Scientist: The target is a DUF4440 domain-containing protein: MNAHDTETEPFAGLHAHLAAYVTAFNAGDAQAVDQVYEEASVVVPSPGVPMTGPARAAATAHLLSWGLPIEAALRHVYVCGDIALLIVDWAIRGTAPDGTAVDLSGTSTDVVRQGPDGRWCYVIDNPFGTAMPESGAG

The starting minibinder is: MSEKLTKEELDLIEKMLEKAVKEEGSEPAKAFLKKVRKVKAAGKVSESQTQQFTFFMLSVNPDYLKELKELREKLAQ

Predicted complex (target, then binder):
Amino acid sequence: MNAHDTETEPFAGLHAHLAAYVTAFNAGDAQAVDQVYEEASVVVPSPGVPMTGPARAAATAHLLSWGLPIEAALRHVYVCGDIALLIVDWAIRGTAPDGTAVDLSGTSTDVVRQGPDGRWCYVIDNPFGTAMPESGAG
Amino acid sequence: MSEKLTKEELDLIEKMLEKAVKEEGSEPAKAFLKKVRKVKAAGKVSESQTQQFTFFMLSVNPDYLKELKELREKLAQ
């Protein structure tokens, strides 16, 4: 089996994973969102700042508490056995209940793993995974 | 946040992160504090950095953005 053959078309299970995340996120259902992560998974909310365990779960709850929708589109998928790398274009846009305007977008580099039940779950959720290093004074 | 972070806003974020480090020993706050200090030392913040900082604040502590909103309202008066 070969990882090189999967760059263009994602598998149905990987689309289902992303759809489950987006549906749960947009429902504000933190427990359902947590179900698409492995227990030991890592989220990287800013480049170089990894979070795991209770902090990762708390980050999900905080993010959902804003009540803002996410859109996500799977750009590329690379599969190697039970591991896949996802390149996902995402956006969170809207006005929170307190009037705070949010207009965020990025391209994530995520790692997912297929469990014994056939479901794919996040191992690494890296929302700004394609961010370029900033120049000095620009 | 749709606008670039100002010096005053970066100062507030730094103080809130210092408090989180002191009171909780937060490793994510320690790492993020280093990033904020580097941006402050550079004297400017990019739109990309504003995006990354905003996402971090949405994720880590909802009070950070609420405090920034209140600061902006005060400065506009």

All structures and binding effects discussed here are model predictions, not experimental findings.

With N61→D, would the binder hold the target more firmly?

Colleague: Yes, far more firmly by prediction, so this mutant becomes the parent. N61, in a binder loop, only grazes target H62, while aspartate grazes both H62 and W66. Elsewhere, binder L65 gains target T100, binder L58 loses target L63 and V102, and binder V60 loses its backbone hydrogen bond to H62. A carboxylate may suit the histidine or steady the loop, but the contacts don't explain so large a gain.

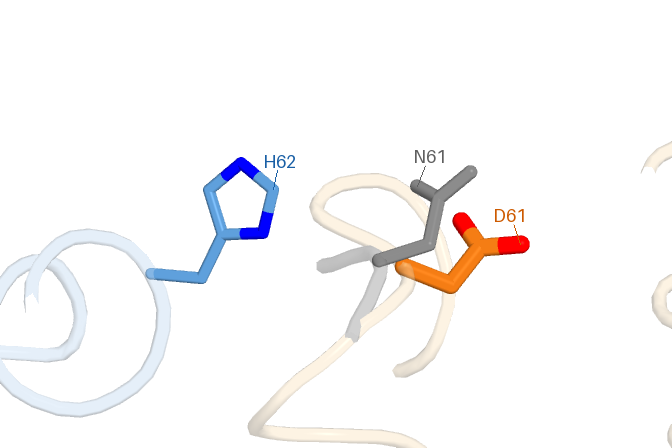
N61→D beside target H62, with the old side chain gray, the new one orange and target residues blue. Dashes in these pictures mark polar contacts in a single prediction; some don't hold up in repeat predictions, and the text doesn't count them.

Scientist: Is F55→D better, worse or the same as the parent?

Colleague: Far worse, as modelled. From binder helix 3, F55 fits against target P45, L63, W90, L104, P127 and F128. With aspartate, the binder has no reliably predicted placement. The likely problem is putting a charge against a nonpolar patch that cannot make up for the water it would shed.

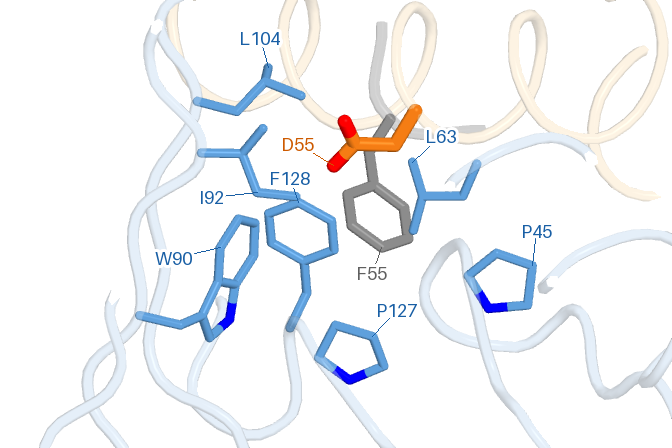
F55→D laid onto the parent's pose, with target P45, L63, W90, L104 and F128.

Scientist: How would you tag D63→N: better, worse or tie?

Colleague: A predicted tie, and ties leave the parent unchanged. D63 in binder helix 4 has no lasting contact with the target, and asparagine only brushes target W66. This charge seems to matter little.

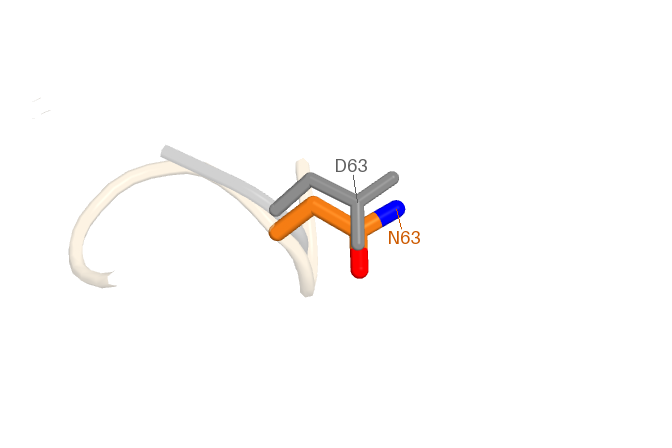
D63→N, with no target residue close enough to be drawn.

Scientist: I only have budget for mutants that improve binding. Does F55→S qualify?

Colleague: It doesn't; predicted binding goes down. Of the target patch that the ring covers, serine reaches only F128. Binder Q51 and S59 pick up target F128 and A59 respectively, while binder A31 loses target V49. A small polar side chain probably leaves too much hydrophobic surface uncovered.

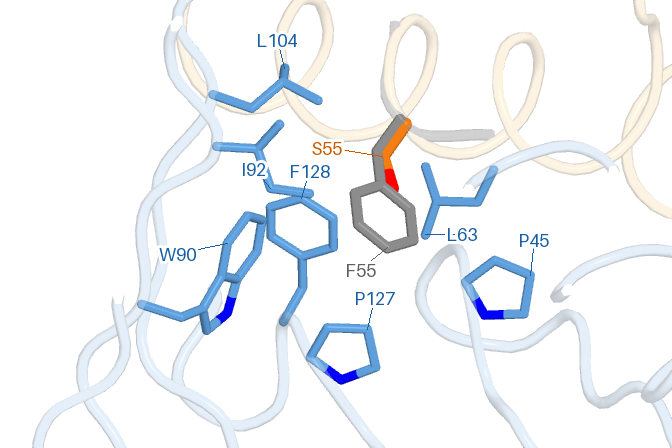
F55→S among target P45, L63, W90, L104 and F128.

Scientist: Suppose P28→V were present. Would this be a poorer binder?

Colleague: No, it is expected to be about as good. Proline and valine both rest against target M51 from binder helix 2, although binder F56 loses contact with target V49. Either compact nonpolar residue appears to suit the methionine.

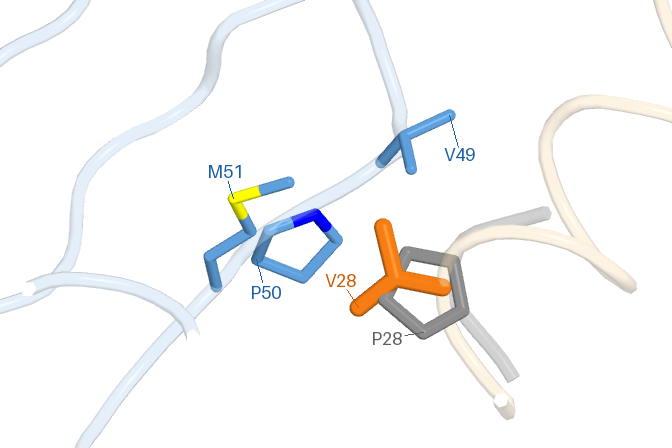
P28→V near target V49, P50 and M51.

Scientist: Would L65→K give the binder a firmer hold?

Colleague: No, a much weaker one is predicted. L65 in binder helix 4 lies against target W66 and T100. Lysine keeps only W66, and binder K69 loses its hydrogen bond to the backbone of target D98. A charged tip plausibly fits this partly nonpolar surface poorly, and it may also disturb the nearby lysine.

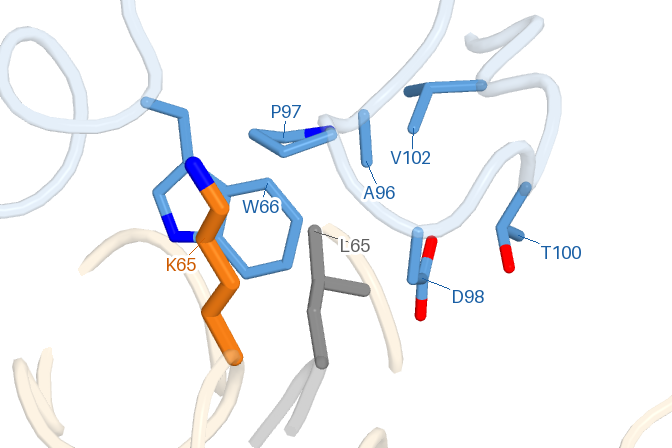
L65→K with target W66, D98, T100 and V102.

Scientist: Does K38→N come out better, worse or the same as the parent?

Colleague: The same, by prediction. Neither lysine nor asparagine at this position in binder helix 2 touches the target consistently, so there seems to be little to lose.

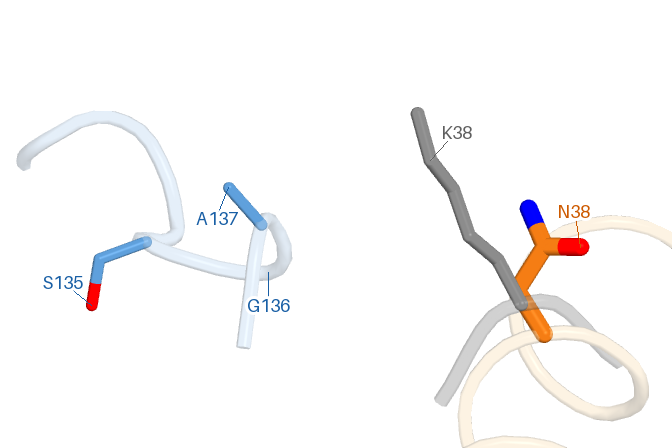
K38→N near target S135, G136 and A137.

Scientist: Give K38→R a tag of better, worse or tie.

Colleague: Tie, as computed. Arginine keeps the positive charge and offers more hydrogen bond donors, but like lysine it finds no regular partner on the target.

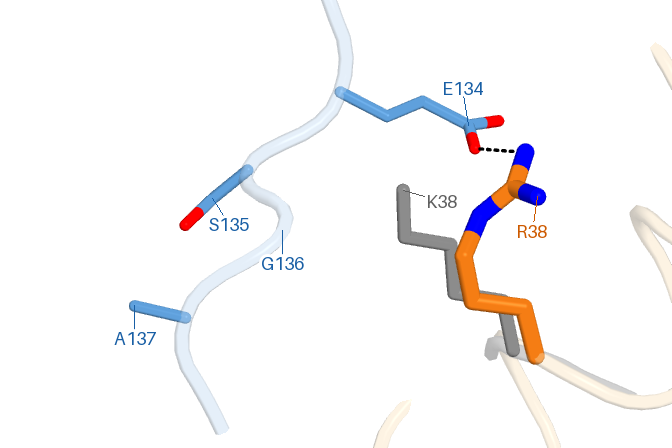
K38→R near target E134, S135, G136 and A137.

Scientist: If I pay only for improved binding, does K69→Y qualify?

Colleague: It doesn't; modelled binding falls. K69 in binder helix 4 lies along D98 in a target loop and hydrogen bonds to its backbone. Tyrosine loses that bond and merely skims target D98 and T100. A flexible, positive side chain probably suits this acidic spot better than a rigid ring.

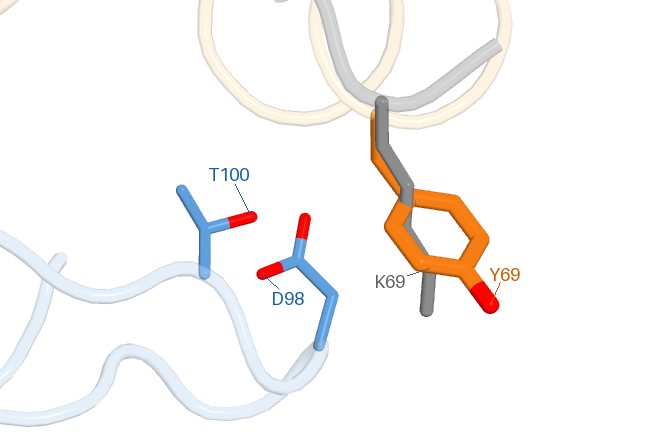
K69→Y beside target D98 and T100.

Scientist: Suppose the binder carried T54→F. Would it bind more poorly?

Colleague: No, about as well, the prediction says. T54 in binder helix 3 contacts target L104, and phenylalanine extends to V102 on the same strand. There is apparently room for a ring, but the added nonpolar contact brings no clear benefit.

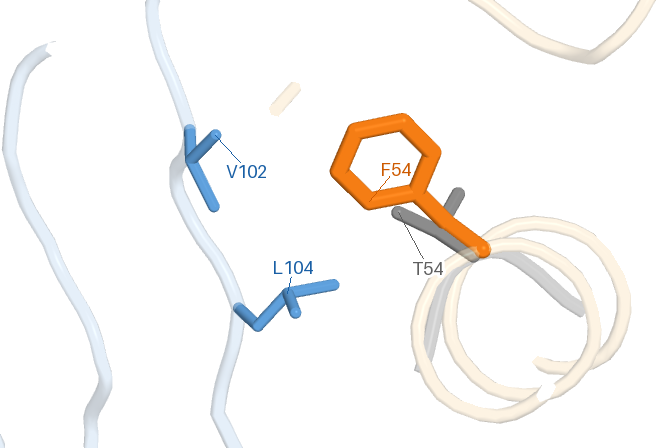
T54→F against target V102 and L104.

Scientist: With L65→D, would the binder grip more firmly?

Colleague: No, less firmly, as modelled. Aspartate still meets target W66, but it trades leucine's contact with target T100 for one with D98, bringing negative charges together. Repulsion may contribute, though lysine also does poorly here, so losing leucine's hydrophobic character is the likelier shared cause.

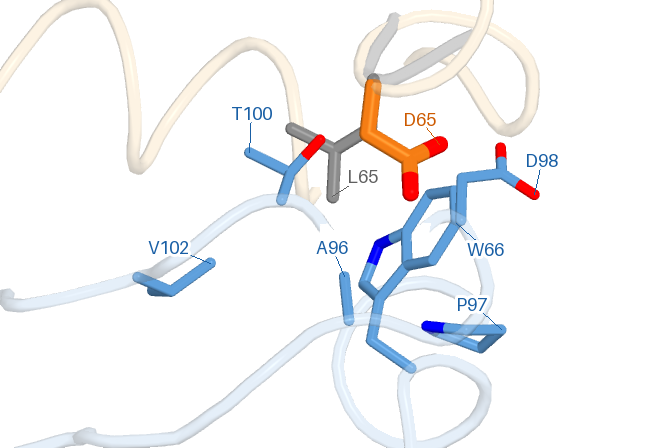
L65→D with target W66, D98, T100 and V102.

Scientist: Against the parent, is P62→D better, worse or the same?

Colleague: Predicted to be the same. P62 in the binder loop leans on target H62, and aspartate keeps that contact and adds a hydrogen bond. Binder L58 gains a backbone hydrogen bond with target L63 and binder L65 reaches target V102, while binder V60 loses target M51. The gains may be offset by that loss or by giving up proline's rigidity.

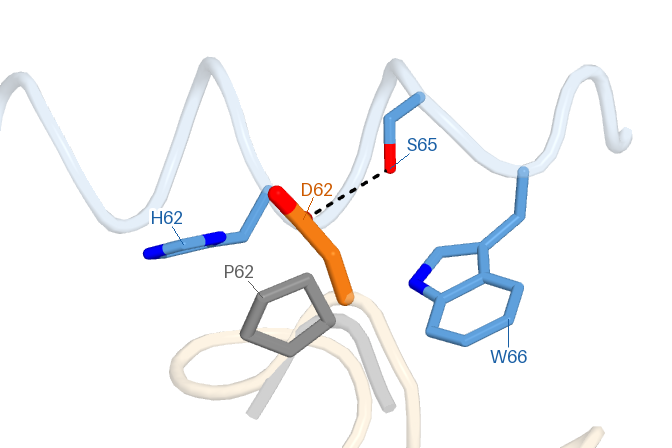
P62→D near target H62, S65 and W66.

Scientist: Which tag fits S59→V: better, worse or tie?

Colleague: Tie, in the predictions. S59 in binder helix 3 hydrogen bonds to target H62 through its own backbone, and valine keeps that bond. It also touches target P45, A59 and L63, a reasonable nonpolar match. The contacts don't explain why this yields no improvement.

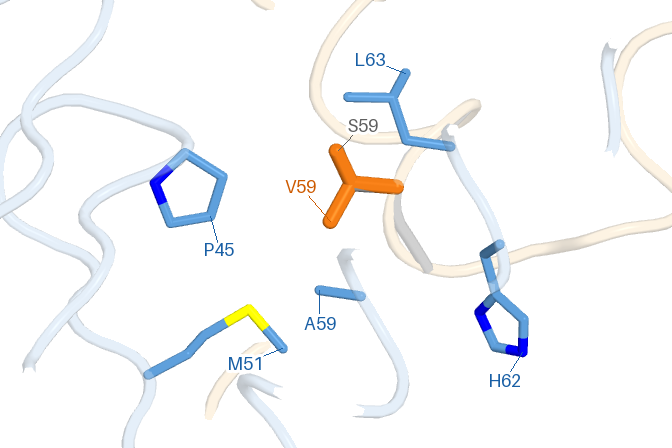
S59→V among target P45, A59, H62 and L63.

Scientist: Does F32→Q qualify for a budget reserved for improved binding?

Colleague: It qualifies; predicted binding goes up, and this mutant becomes the parent, with N61→D retained. F32 in binder helix 2 simply rests on S46 in a target loop, whereas glutamine hydrogen bonds to it. An amide is probably a better partner for this small polar residue than an aromatic ring.

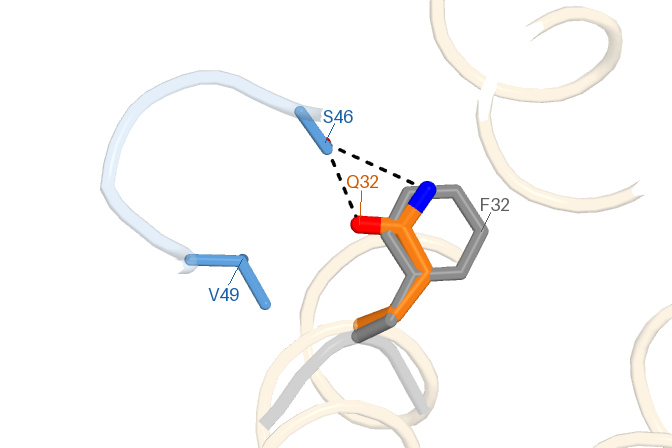
F32→Q beside target S46 and V49.

Scientist: Suppose M1→W were added. Would the binder be poorer for it?

Colleague: No, it is modelled as about equal to the parent. M1, at the binder's N-terminus, forms a backbone-to-backbone hydrogen bond with target A101, while tryptophan makes no persistent contact. That suggests the terminal bond contributes little.

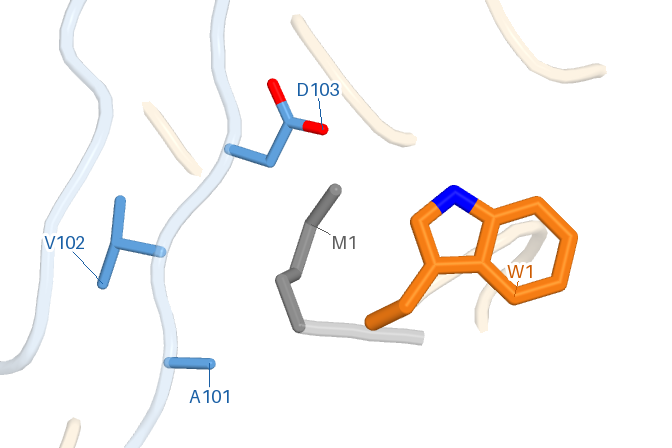
M1→W near target A101, V102 and D103.

Scientist: Would the binder hold on more firmly with L65→E?

Colleague: No, the expected hold is weaker. In this parent, binder L65 rests against target W66. Glutamate keeps that contact and reaches target T100, but its charge lies close to target D98. With lysine and aspartate also unfavorable, the site seems to prefer a hydrophobic side chain to either charge.

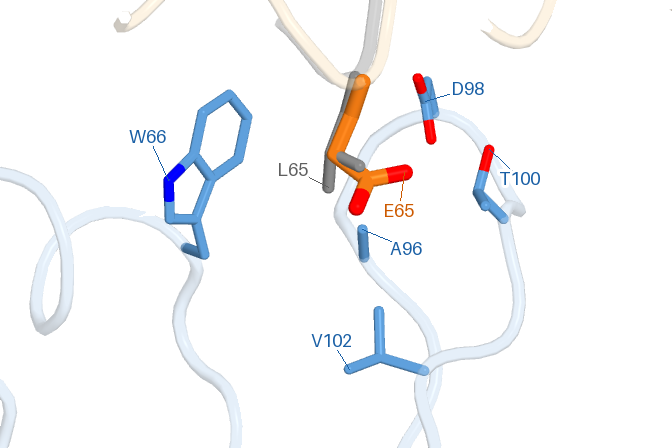
L65→E with target W66, D98, T100 and V102.

Scientist: Is F55→V better, worse or the same as the parent?

Colleague: The same, as computed. Valine keeps target L104 and F128 but loses P45, L63, W90 and P127, while binder S59 gains target A59. Set beside aspartate and serine, this suggests that being hydrophobic matters more here than being large or aromatic.

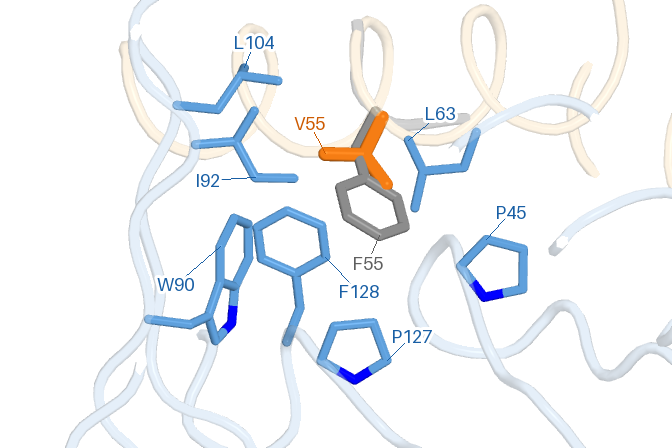
F55→V among target P45, L63, W90, L104 and F128.

Scientist: Which design is best overall?

Colleague: The N61→D/F32→Q mutant, which is predicted to bind far better than the starting design and has a confidently modelled interface. Its sequence is: MSEKLTKEELDLIEKMLEKAVKEEGSEPAKAQLKKVRKVKAAGKVSESQTQQFTFFMLSVDPDYLKELKELREKLAQ

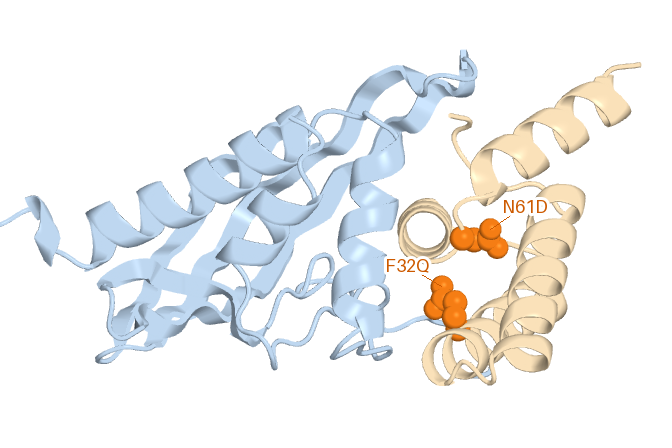
The whole final complex, with the target pale blue, the binder pale orange and the side chains changed by N61→D/F32→Q as orange spheres.

Scientist: What does this target want from a binder?

Colleague: The predictions favor a hydrophobic residue at binder position 55, facing the target patch around L104 and F128, where phenylalanine and valine serve about equally. They favor leucine at binder position 65, against target W66, and lysine at 69, bonding to the backbone of target D98. They also favor glutamine at binder position 32, as a hydrogen bond partner for target S46, and aspartate at binder position 61, although the reason for its large effect is uncertain.

The modelled interface also includes hydrogen bonds from binder K35 to target S46 and P47, and from binder Q51 to the backbone of target D103 and S105. Binder F56 lies against target P45, S46 and V49. No mutant tests these binder positions, so their needs remain open.

The predictions argue against aspartate or serine at binder position 55, either charge at 65, and tyrosine at 69. Binder positions 1, 28, 38, 54, 59, 62 and 63 tolerate the mutations tried without improving. Extra contacts alone need not raise predicted binding, and matching each side chain's polarity and charge to the surface it faces appears to matter more.